Side-chain swaps in a nanobody against a DUF2283 protein

The starting design is a 124-residue nanobody that reaches its target with all three binding loops, CDR1, CDR2 and CDR3. The target is a DUF2283 domain-containing protein from a Verrucomicrobiota bacterium, possibly one domain of it.

Target sequence: MKITYDPEVDAAYIYLTEQRGEVTTVKANENVFLDYGAADELVGIEILDASQVLGFDRAHPRITIDKALAVCAA

Starting nanobody: QVQLQESGGGLVQAGGSLRLSCAASGRTSIVRTTGWFRQAPGKEREFVAAVYRFGGETYYADSVKGRFTISRDNAKNTVFLQMNSLKPEDTAVYYCAGGYNIGYYDDPEKYEYWGKGTQVTVSS

Computed backbone of the complex, before any changes:
């Protein structure tokens, strides 16, 4: 998974796969676009106005992956 | 809303070059794909080239591949079409188009915003 941020337009893109064939886009709302591959798998997500939508400082974009994951069977 | 403005058209001799520009204004973040289409008198609008904002992927019609180059200036919300080795059959009105759909880049029905067009005339 790769996340890119374009500060010029305040948009973030989440790549769920590095390789993409033909893509079909679904507009989920005014700020969120879902890109699907040929097998109807989600391949990408774009978030517009990303600093406001995701709650980060546009001048200092930061994403934290919280390691406090639920561990089944433990 | 988004406004698209083409510039750079004109008259050029065969073998010459032109560079078209498409400046976007308004809510430009919704423009995920920018494409160039052209329409000659009495013909249907045809796809020329497209570029995606993320990843910078580019696509070309076979008739222009190797002669035309599409590029994007991220800092200025401007897309360029460099047209080299121009031929009389390249004569058309060139339209800039923008939209949020990143599939079907060669389908004009998938673009929400259109410029007014700029004339390119290639004389022999």
């Amino acid at each position: 998974m790769k996340i890119t941020y374009d500060p010029e337009v305040d948009a973030a893109y989440i790549y769920l796969t590095e390789q993409r064939g033909e893509v079909t886009t679904v507009k989920a709302n005014e700020n969120v676009f879902l890109d699907y591959g040929a097998a109807d798998e989600l391949v990408g997500i774009e978030i517009l106005d990303a600093s406001q939508v995701l709650g980060f400082d546009r001048a200092h974009p930061r994403i934290t992956i919280d390691k406090a994951l639920a561990v089944c069977a433990a | 809303q988004v406004q698209l403005q083409e510039s750079g058209g004109g008259l050029v001799q065969a073998g010459g070059s032109l560079r078209l520009s498409c400046a976007a204004s308004g809510r430009t973040s919704i423009v995920r794909t920018t494409g160039w289409f052209r329409q000659a008198p009495g013909k249907e609008r045809e796809f020329v080239a497209a570029v995606y904002r993320f990843g910078g992927e580019t696509y070309y019609a076979d008739s222009v591949k190797g002669r035309f180059t599409i590029s994007r200036d991220n800092a200025k919300n401007t897309v360029f079409l460099q047209m080299n080795s121009l031929k009389p059959e390249d004569t058309a009105v060139y339209y800039c188009a923008g939209g949020y759909n990143i599939g079907y880049y060669d389908d004009p029905e998938k673009y929400e915003y259109w410029g007014k067009g700029t004339q390119v005339t290639v004389s022999s």

Every structure and binding outcome here comes from computer prediction, and none is measured. Residues are numbered sequentially along each chain, without an antibody numbering scheme.

In CDR1, R27 reaches the target's E30 and D49, S29 rests against its V9, and I30 against its F33 and L48. The nanobody's R32 lies on target F33 and forms salt bridges with D35 and E46. In CDR2, R53 meets the target's V9 and E46, F54 covers its D6, Y13 and E46, and E57 pairs with its R20. In CDR3, Y100 lies across the target's T25, K27 and F33, I102 meets its V23, T25 and D35, and Y104 hydrogen-bonds to its E22.

All swaps are in the nanobody. Each variant is made from the best design so far, called the parent, and compared with it.

1. Problem: What happens with S29→Q + G103→E, one swap in CDR1 and one in CDR3? Solution: The pair is predicted to weaken binding. In the parent, S29 rests against the target's V9 and G103 grazes its V23. The variant cannot be placed reliably, so its contacts are unknown. Both swaps add bulk and one adds charge, but their effects cannot be separated. The starting design remains the parent.

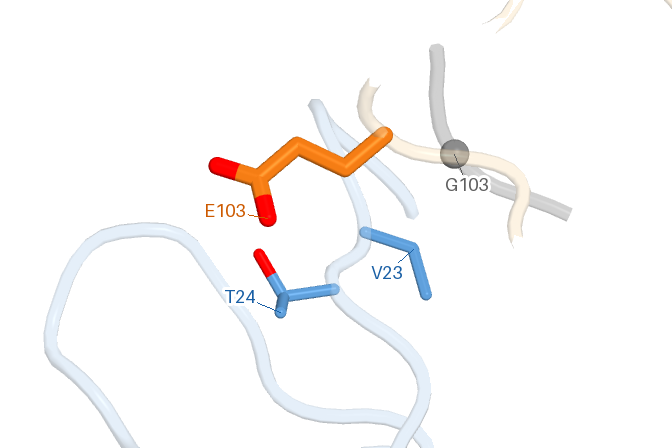
The G103→E swap near target V23 and T24, with the old side chain in gray, the new one in orange and target residues in blue. Here and below, any dashes link polar atoms that lie close in one sampled model; the discussion ignores those that don't recur across predictions.

2. Problem: How does S29→T in CDR1 compare with the parent? Solution: Predicted binding is about the same. Threonine leans on the target's V9 just as serine does. It keeps the hydroxyl and adds a methyl group, which apparently fits without contributing much. The swap is not kept.

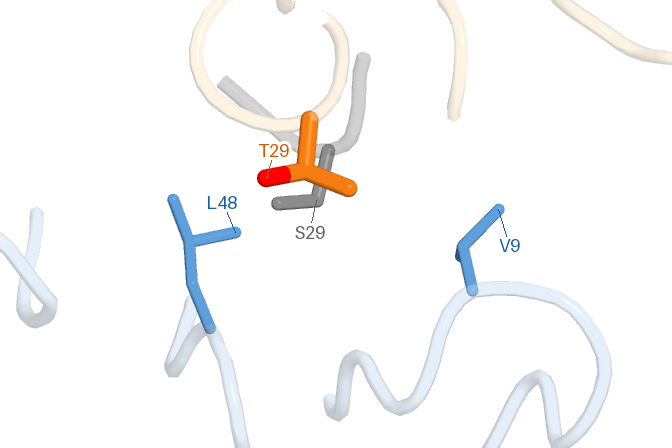
The S29→T swap beside target V9 and L48.

3. Problem: What does I30→W do in CDR1? Solution: It leaves predicted binding essentially unchanged. I30 sits against the target's hydrophobic F33 and L48. Tryptophan is also largely nonpolar, which could suit that patch, but the variant's position on the target is too uncertain to show whether the ring fits. Isoleucine stays.

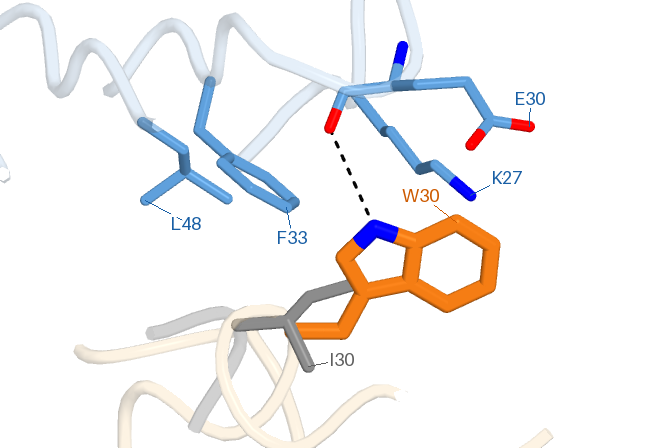
The I30→W swap with target K27, E30, F33 and L48.

4. Problem: How does the nanobody fare with R27→L in CDR1? Solution: This variant is a poorer predicted binder. R27 forms salt bridges with the target's E30 and D49 and hydrogen-bonds to the E30 backbone. A leucine side chain can do neither. No dependable pose emerges, but losing a positive charge beside these acidic loop residues is a likely cause. The parent keeps R27.

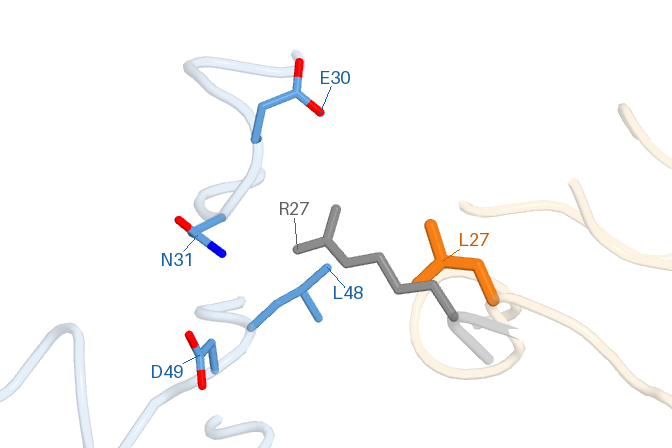
The R27→L swap with target E30, N31, L48 and D49.

5. Problem: What follows from I102→D + G103→W, neighbors in CDR3? Solution: Together they are predicted to weaken binding. I102 nestles against the target's V23 and D35 while its backbone hydrogen-bonds to T25, and G103 just reaches V23. Aspartate might be repelled by D35, and tryptophan might crowd the loop. With both changed and the pose uncertain, neither can be singled out. Both are dropped.

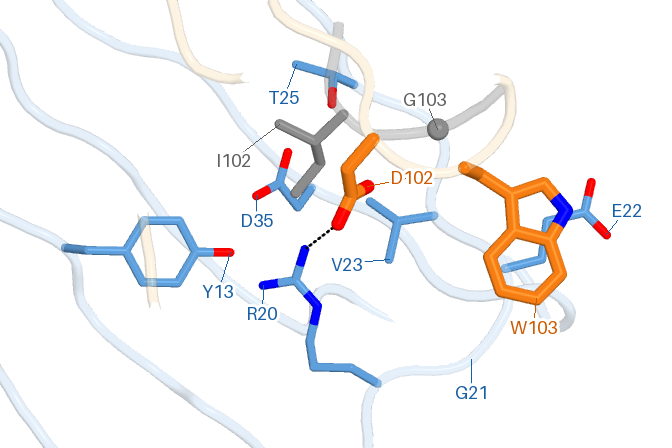
The I102→D + G103→W swaps with target Y13, R20, G21, E22, V23, T25 and D35.

6. Problem: What is the effect of Y52→L in CDR2? Solution: The swap is predicted to strengthen binding. Y52 has no consistent contact with the target, and leucine only brushes its R20. So light a touch hardly explains the gain. A smaller, nonaromatic side chain may let CDR2 settle more favorably. This variant becomes the parent.

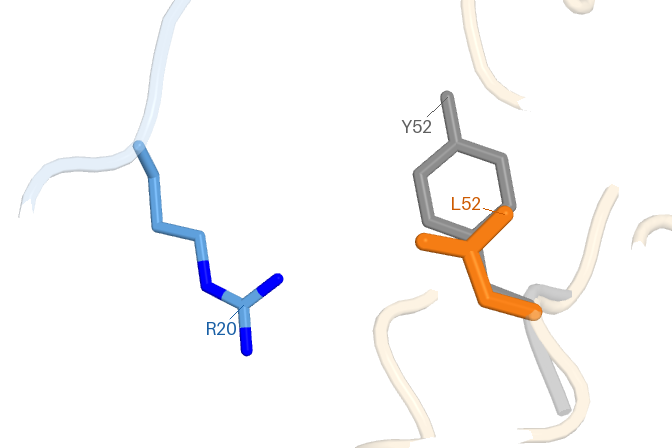
The Y52→L swap near target R20.

7. Problem: How does Y100→R in CDR3 turn out? Solution: It gives a much poorer predicted binder. The tyrosine ring lies across the target's T25, K27 and F33, all on strands. Arginine replaces that broad face with a flexible chain and would bring positive charge near K27. Either could matter, though the variant has no trustworthy pose to check. It is set aside.

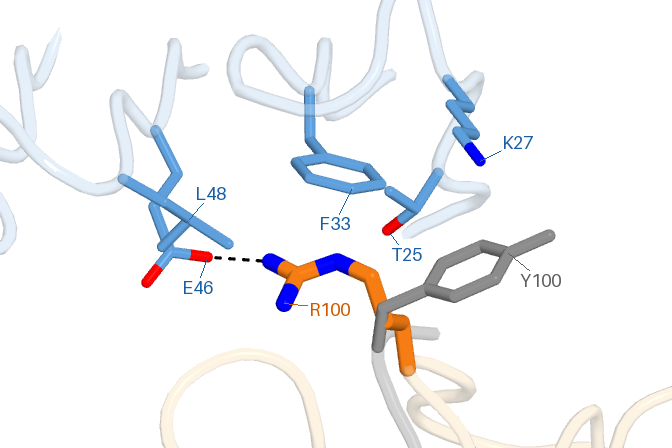
The Y100→R swap with target T25, K27, F33, E46 and L48.

8. Problem: What comes of S29→Y in CDR1? Solution: This is predicted to weaken binding greatly. In the current parent, S29 lightly touches the target's V9 and L48. The variant's placement is unresolved, but since threonine is tolerated here, a reasonable inference is that the site has room for a small side chain and too little for a ring. Serine is retained.

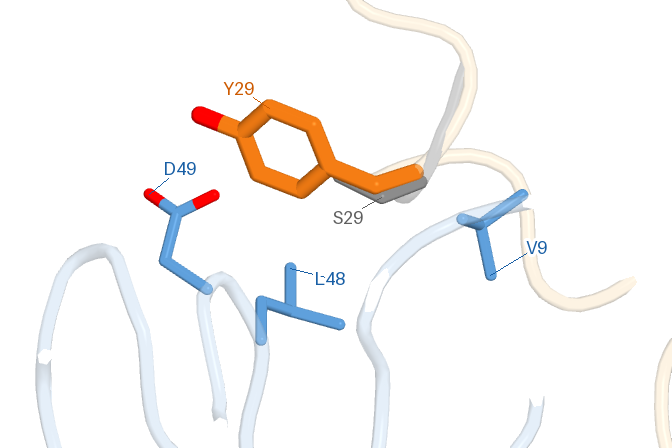
The S29→Y variant laid onto the parent's pose, with target V9, L48 and D49.

9. Problem: Where does Y100→H in CDR3 leave the design? Solution: It is a far poorer predicted binder, and its pose is unreliable. Histidine is aromatic, but smaller and more polar than tyrosine, so it may cover the target's T25, K27 and F33 less well. Taken with the arginine result, this suggests a need for a broad, mostly nonpolar ring. The parent is unchanged.

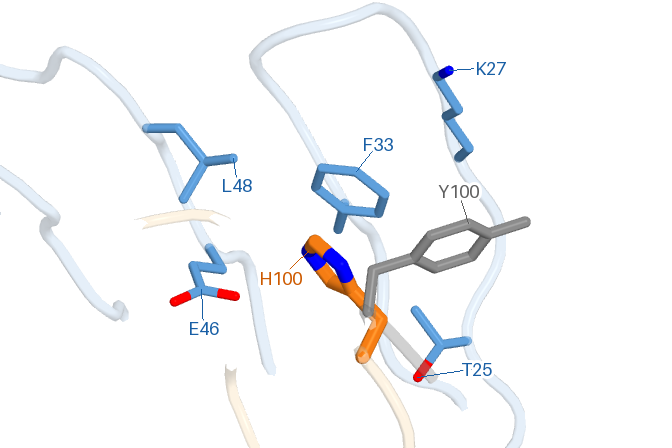
The Y100→H swap with target T25, K27, F33, E46 and L48.

10. Problem: What does R32→N mean for CDR1? Solution: The swap is predicted to weaken binding sharply. R32 lies against the target's F33 and E46, and its charged tip pairs with D35 and E46. Asparagine is short and neutral, so it cannot form salt bridges and probably falls short of those partners. The model cannot place this variant with confidence, and R32 stays.

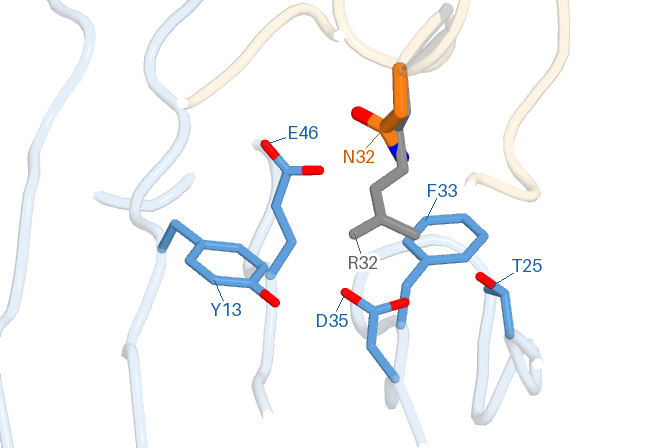
The R32→N variant laid onto the parent's pose, with target Y13, T25, F33, D35 and E46.

11. Problem: How does G103→M in CDR3 compare? Solution: The variant is a much poorer predicted binder. G103 skims the target's V23 and T25. Glycine has no side chain and allows backbone angles that other residues resist, so methionine could crowd the target or reshape the loop. The uncertain pose cannot distinguish these possibilities. The swap is discarded.

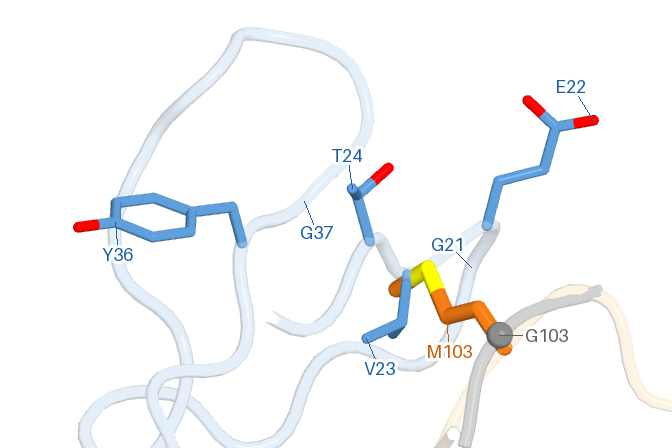
The G103→M variant laid onto the parent's pose, with target G21, E22, V23, T24, Y36 and G37.

12. Problem: What happens with Y100→W + N101→S in CDR3? Solution: The pair is predicted to strengthen binding. W100 covers the target's T25, K27 and F33, as tyrosine does, and S101 grazes T25, as asparagine does. The unchanged partners leave the gain unexplained. The larger ring may cover the patch more fully, or serine may suit the loop, but neither swap is tested alone. Both join L52 in the new parent.

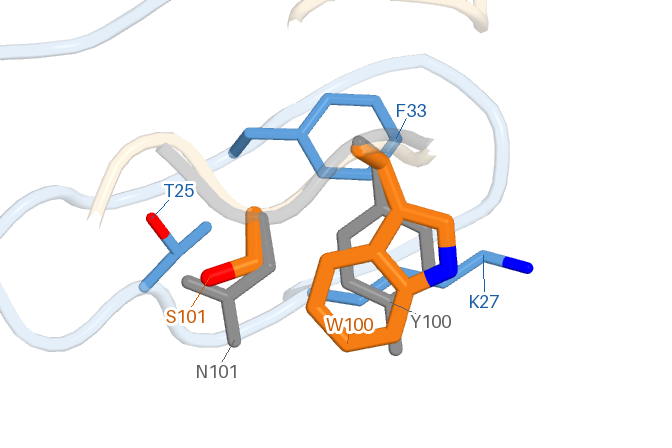
The Y100→W + N101→S swaps with target T25, K27 and F33.

13. Problem: What is the result of G103→A in CDR3? Solution: It is predicted to weaken binding greatly, and no reliable pose is found. Alanine adds only a methyl group where glycine passes the target's V23 and T25. With methionine also faring badly, the likely reading is that this spot has almost no spare room or depends on glycine's backbone freedom. Glycine remains.

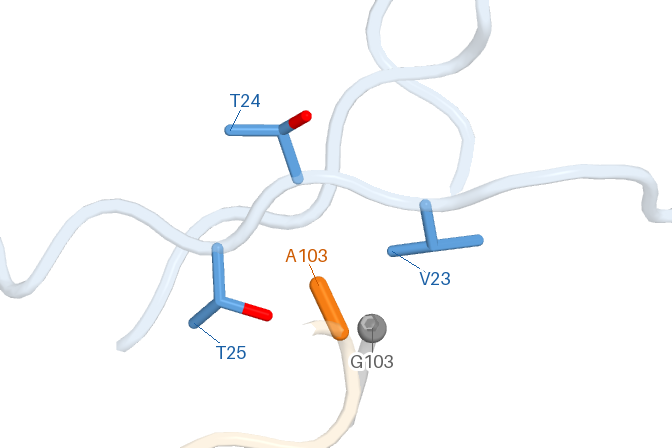
The G103→A swap with target V23, T24 and T25.

14. Problem: How does the design respond to R53→N in CDR2? Solution: It becomes a poorer predicted binder. R53 rests on the target's V9 and forms a salt bridge with its E46, whereas asparagine holds no lasting contact. Elsewhere, the nanobody's F54 gains contact with target D6, and its R27 loses a hydrogen bond to target N31. The loss of reach and charge probably accounts for the decline, and R53 is kept.

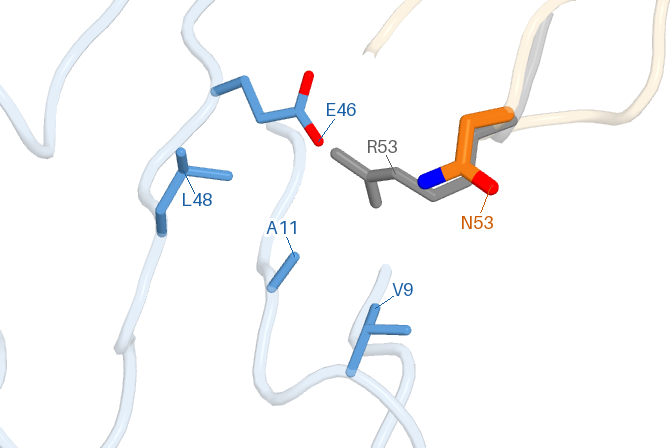
The R53→N swap with target V9, A11, E46 and L48.

15. Problem: What does R32→K do in CDR1? Solution: This variant is a far poorer predicted binder, with an uncertain placement. Lysine keeps the positive charge but lacks arginine's flat guanidinium group, which can spread hydrogen bonds between the target's D35 and E46 and lie against F33. Together with the asparagine result, this suggests that shape and reach matter as well as charge. The parent keeps R32.

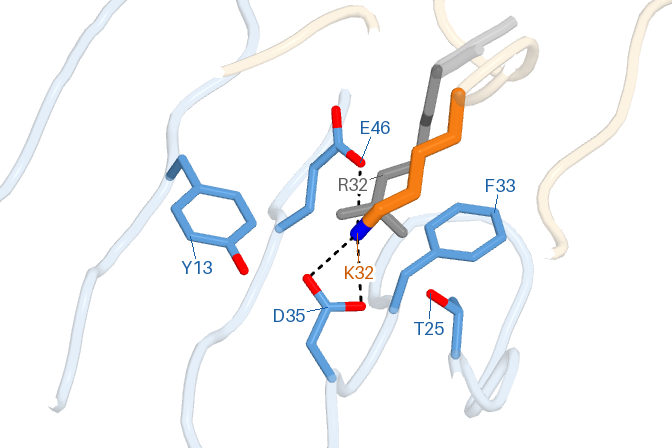
The R32→K swap with target Y13, T25, F33, D35 and E46.

16. Problem: How does I102→R in CDR3 fare? Solution: It is predicted to weaken binding greatly. In this parent, I102 touches the target's R20, V23 and D35, with a backbone hydrogen bond to T25. Arginine keeps all but the R20 contact, and adds a salt bridge to D35 and a hydrogen bond to Y13. The nanobody's F54 gains contact with target D6, A11 and A12, while its E57 loses the salt bridge to R20. These contacts do not readily explain so large a drop. The new charge may disturb R20 or compete with the nanobody's R32 for D35. Isoleucine stays.

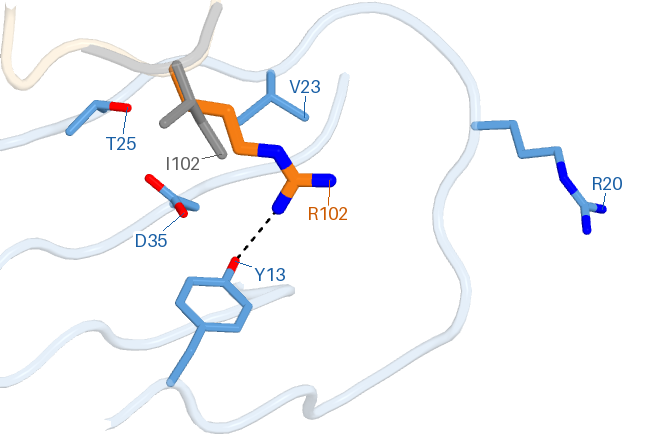
The I102→R swap with target Y13, R20, V23, T25 and D35.

17. Problem: What comes of L52→F in CDR2? Solution: The result is a poorer predicted binder. Leucine's faint contact with the target's R20 disappears, and phenylalanine finds no steady partner, although the backbone of the nanobody's G55 gains a hydrogen bond to target Y15. Both tyrosine and phenylalanine trail leucine here, which suggests that a ring suits this part of the loop less well. L52 is retained.

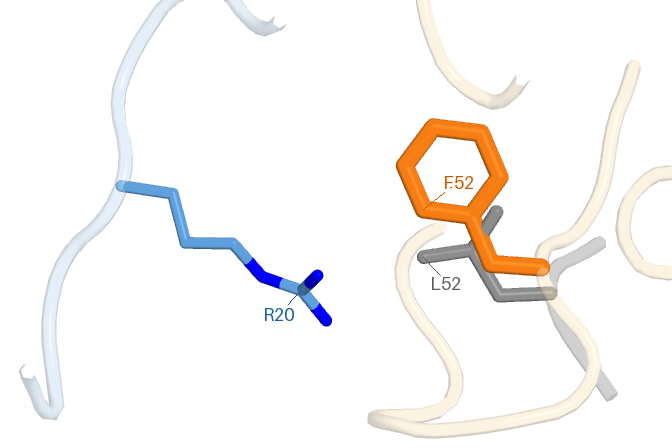
The L52→F swap near target R20.

18. Problem: What is the effect of F54→I in CDR2? Solution: The swap is predicted to strengthen binding. In this parent, F54 lies against the target's Y13 and Y15. Isoleucine keeps those contacts and also reaches E46. Its compact, branched shape may fit more closely against these strand residues while still giving the tyrosine rings a nonpolar partner. The swap is carried forward.

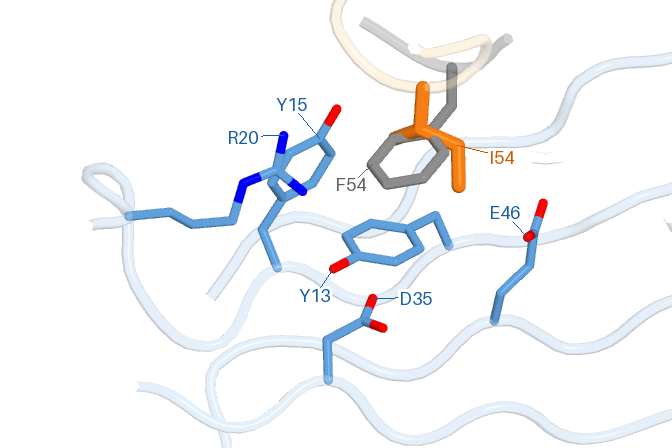
The F54→I swap with target Y13, Y15, R20, D35 and E46.

The best design overall carries Y52→L + F54→I + Y100→W + N101→S. It is a far better predicted binder than the starting design, though its modelled interface is only moderately certain.

Final nanobody: QVQLQESGGGLVQAGGSLRLSCAASGRTSIVRTTGWFRQAPGKEREFVAAVLRIGGETYYADSVKGRFTISRDNAKNTVFLQMNSLKPEDTAVYYCAGGWSIGYYDDPEKYEYWGKGTQVTVSS

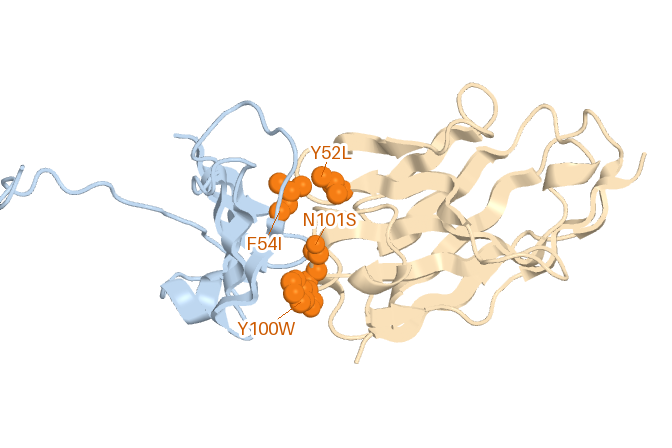
The whole final complex, with the target in pale blue, the nanobody in pale orange and the side chains that differ from the start as orange spheres.

Against this target, the predictions favor arginines facing the acidic residues. The nanobody's R32 pairs with target D35 and E46, and even lysine is a poor substitute. R53 also engages target E46, while R27 reaches the loop residues E30, N31 and D49. Neutral replacements at each of these positions weaken predicted binding.

The predictions also favor nonpolar side chains shaped to their sites. Nanobody position 100 takes a broad aromatic ring over target T25, K27 and F33, either tyrosine or tryptophan, the latter tested only alongside S101. Isoleucine suits position 54 against target Y13, Y15 and E46, and position 102 against V23 and D35. Leucine is preferred at 52 despite little direct contact. The nanobody's I30 covers target F33 and L48, and tryptophan there brings no gain. Its E57 and Y104 meet target R20 and E22 respectively, but neither is varied.

Finally, the predictions favor keeping nanobody position 29 small, as serine or threonine, and position 103 as glycine. They argue against a large ring at 29, an aromatic at 52, arginine or histidine at 100, and arginine at 102, even though it makes a new salt bridge.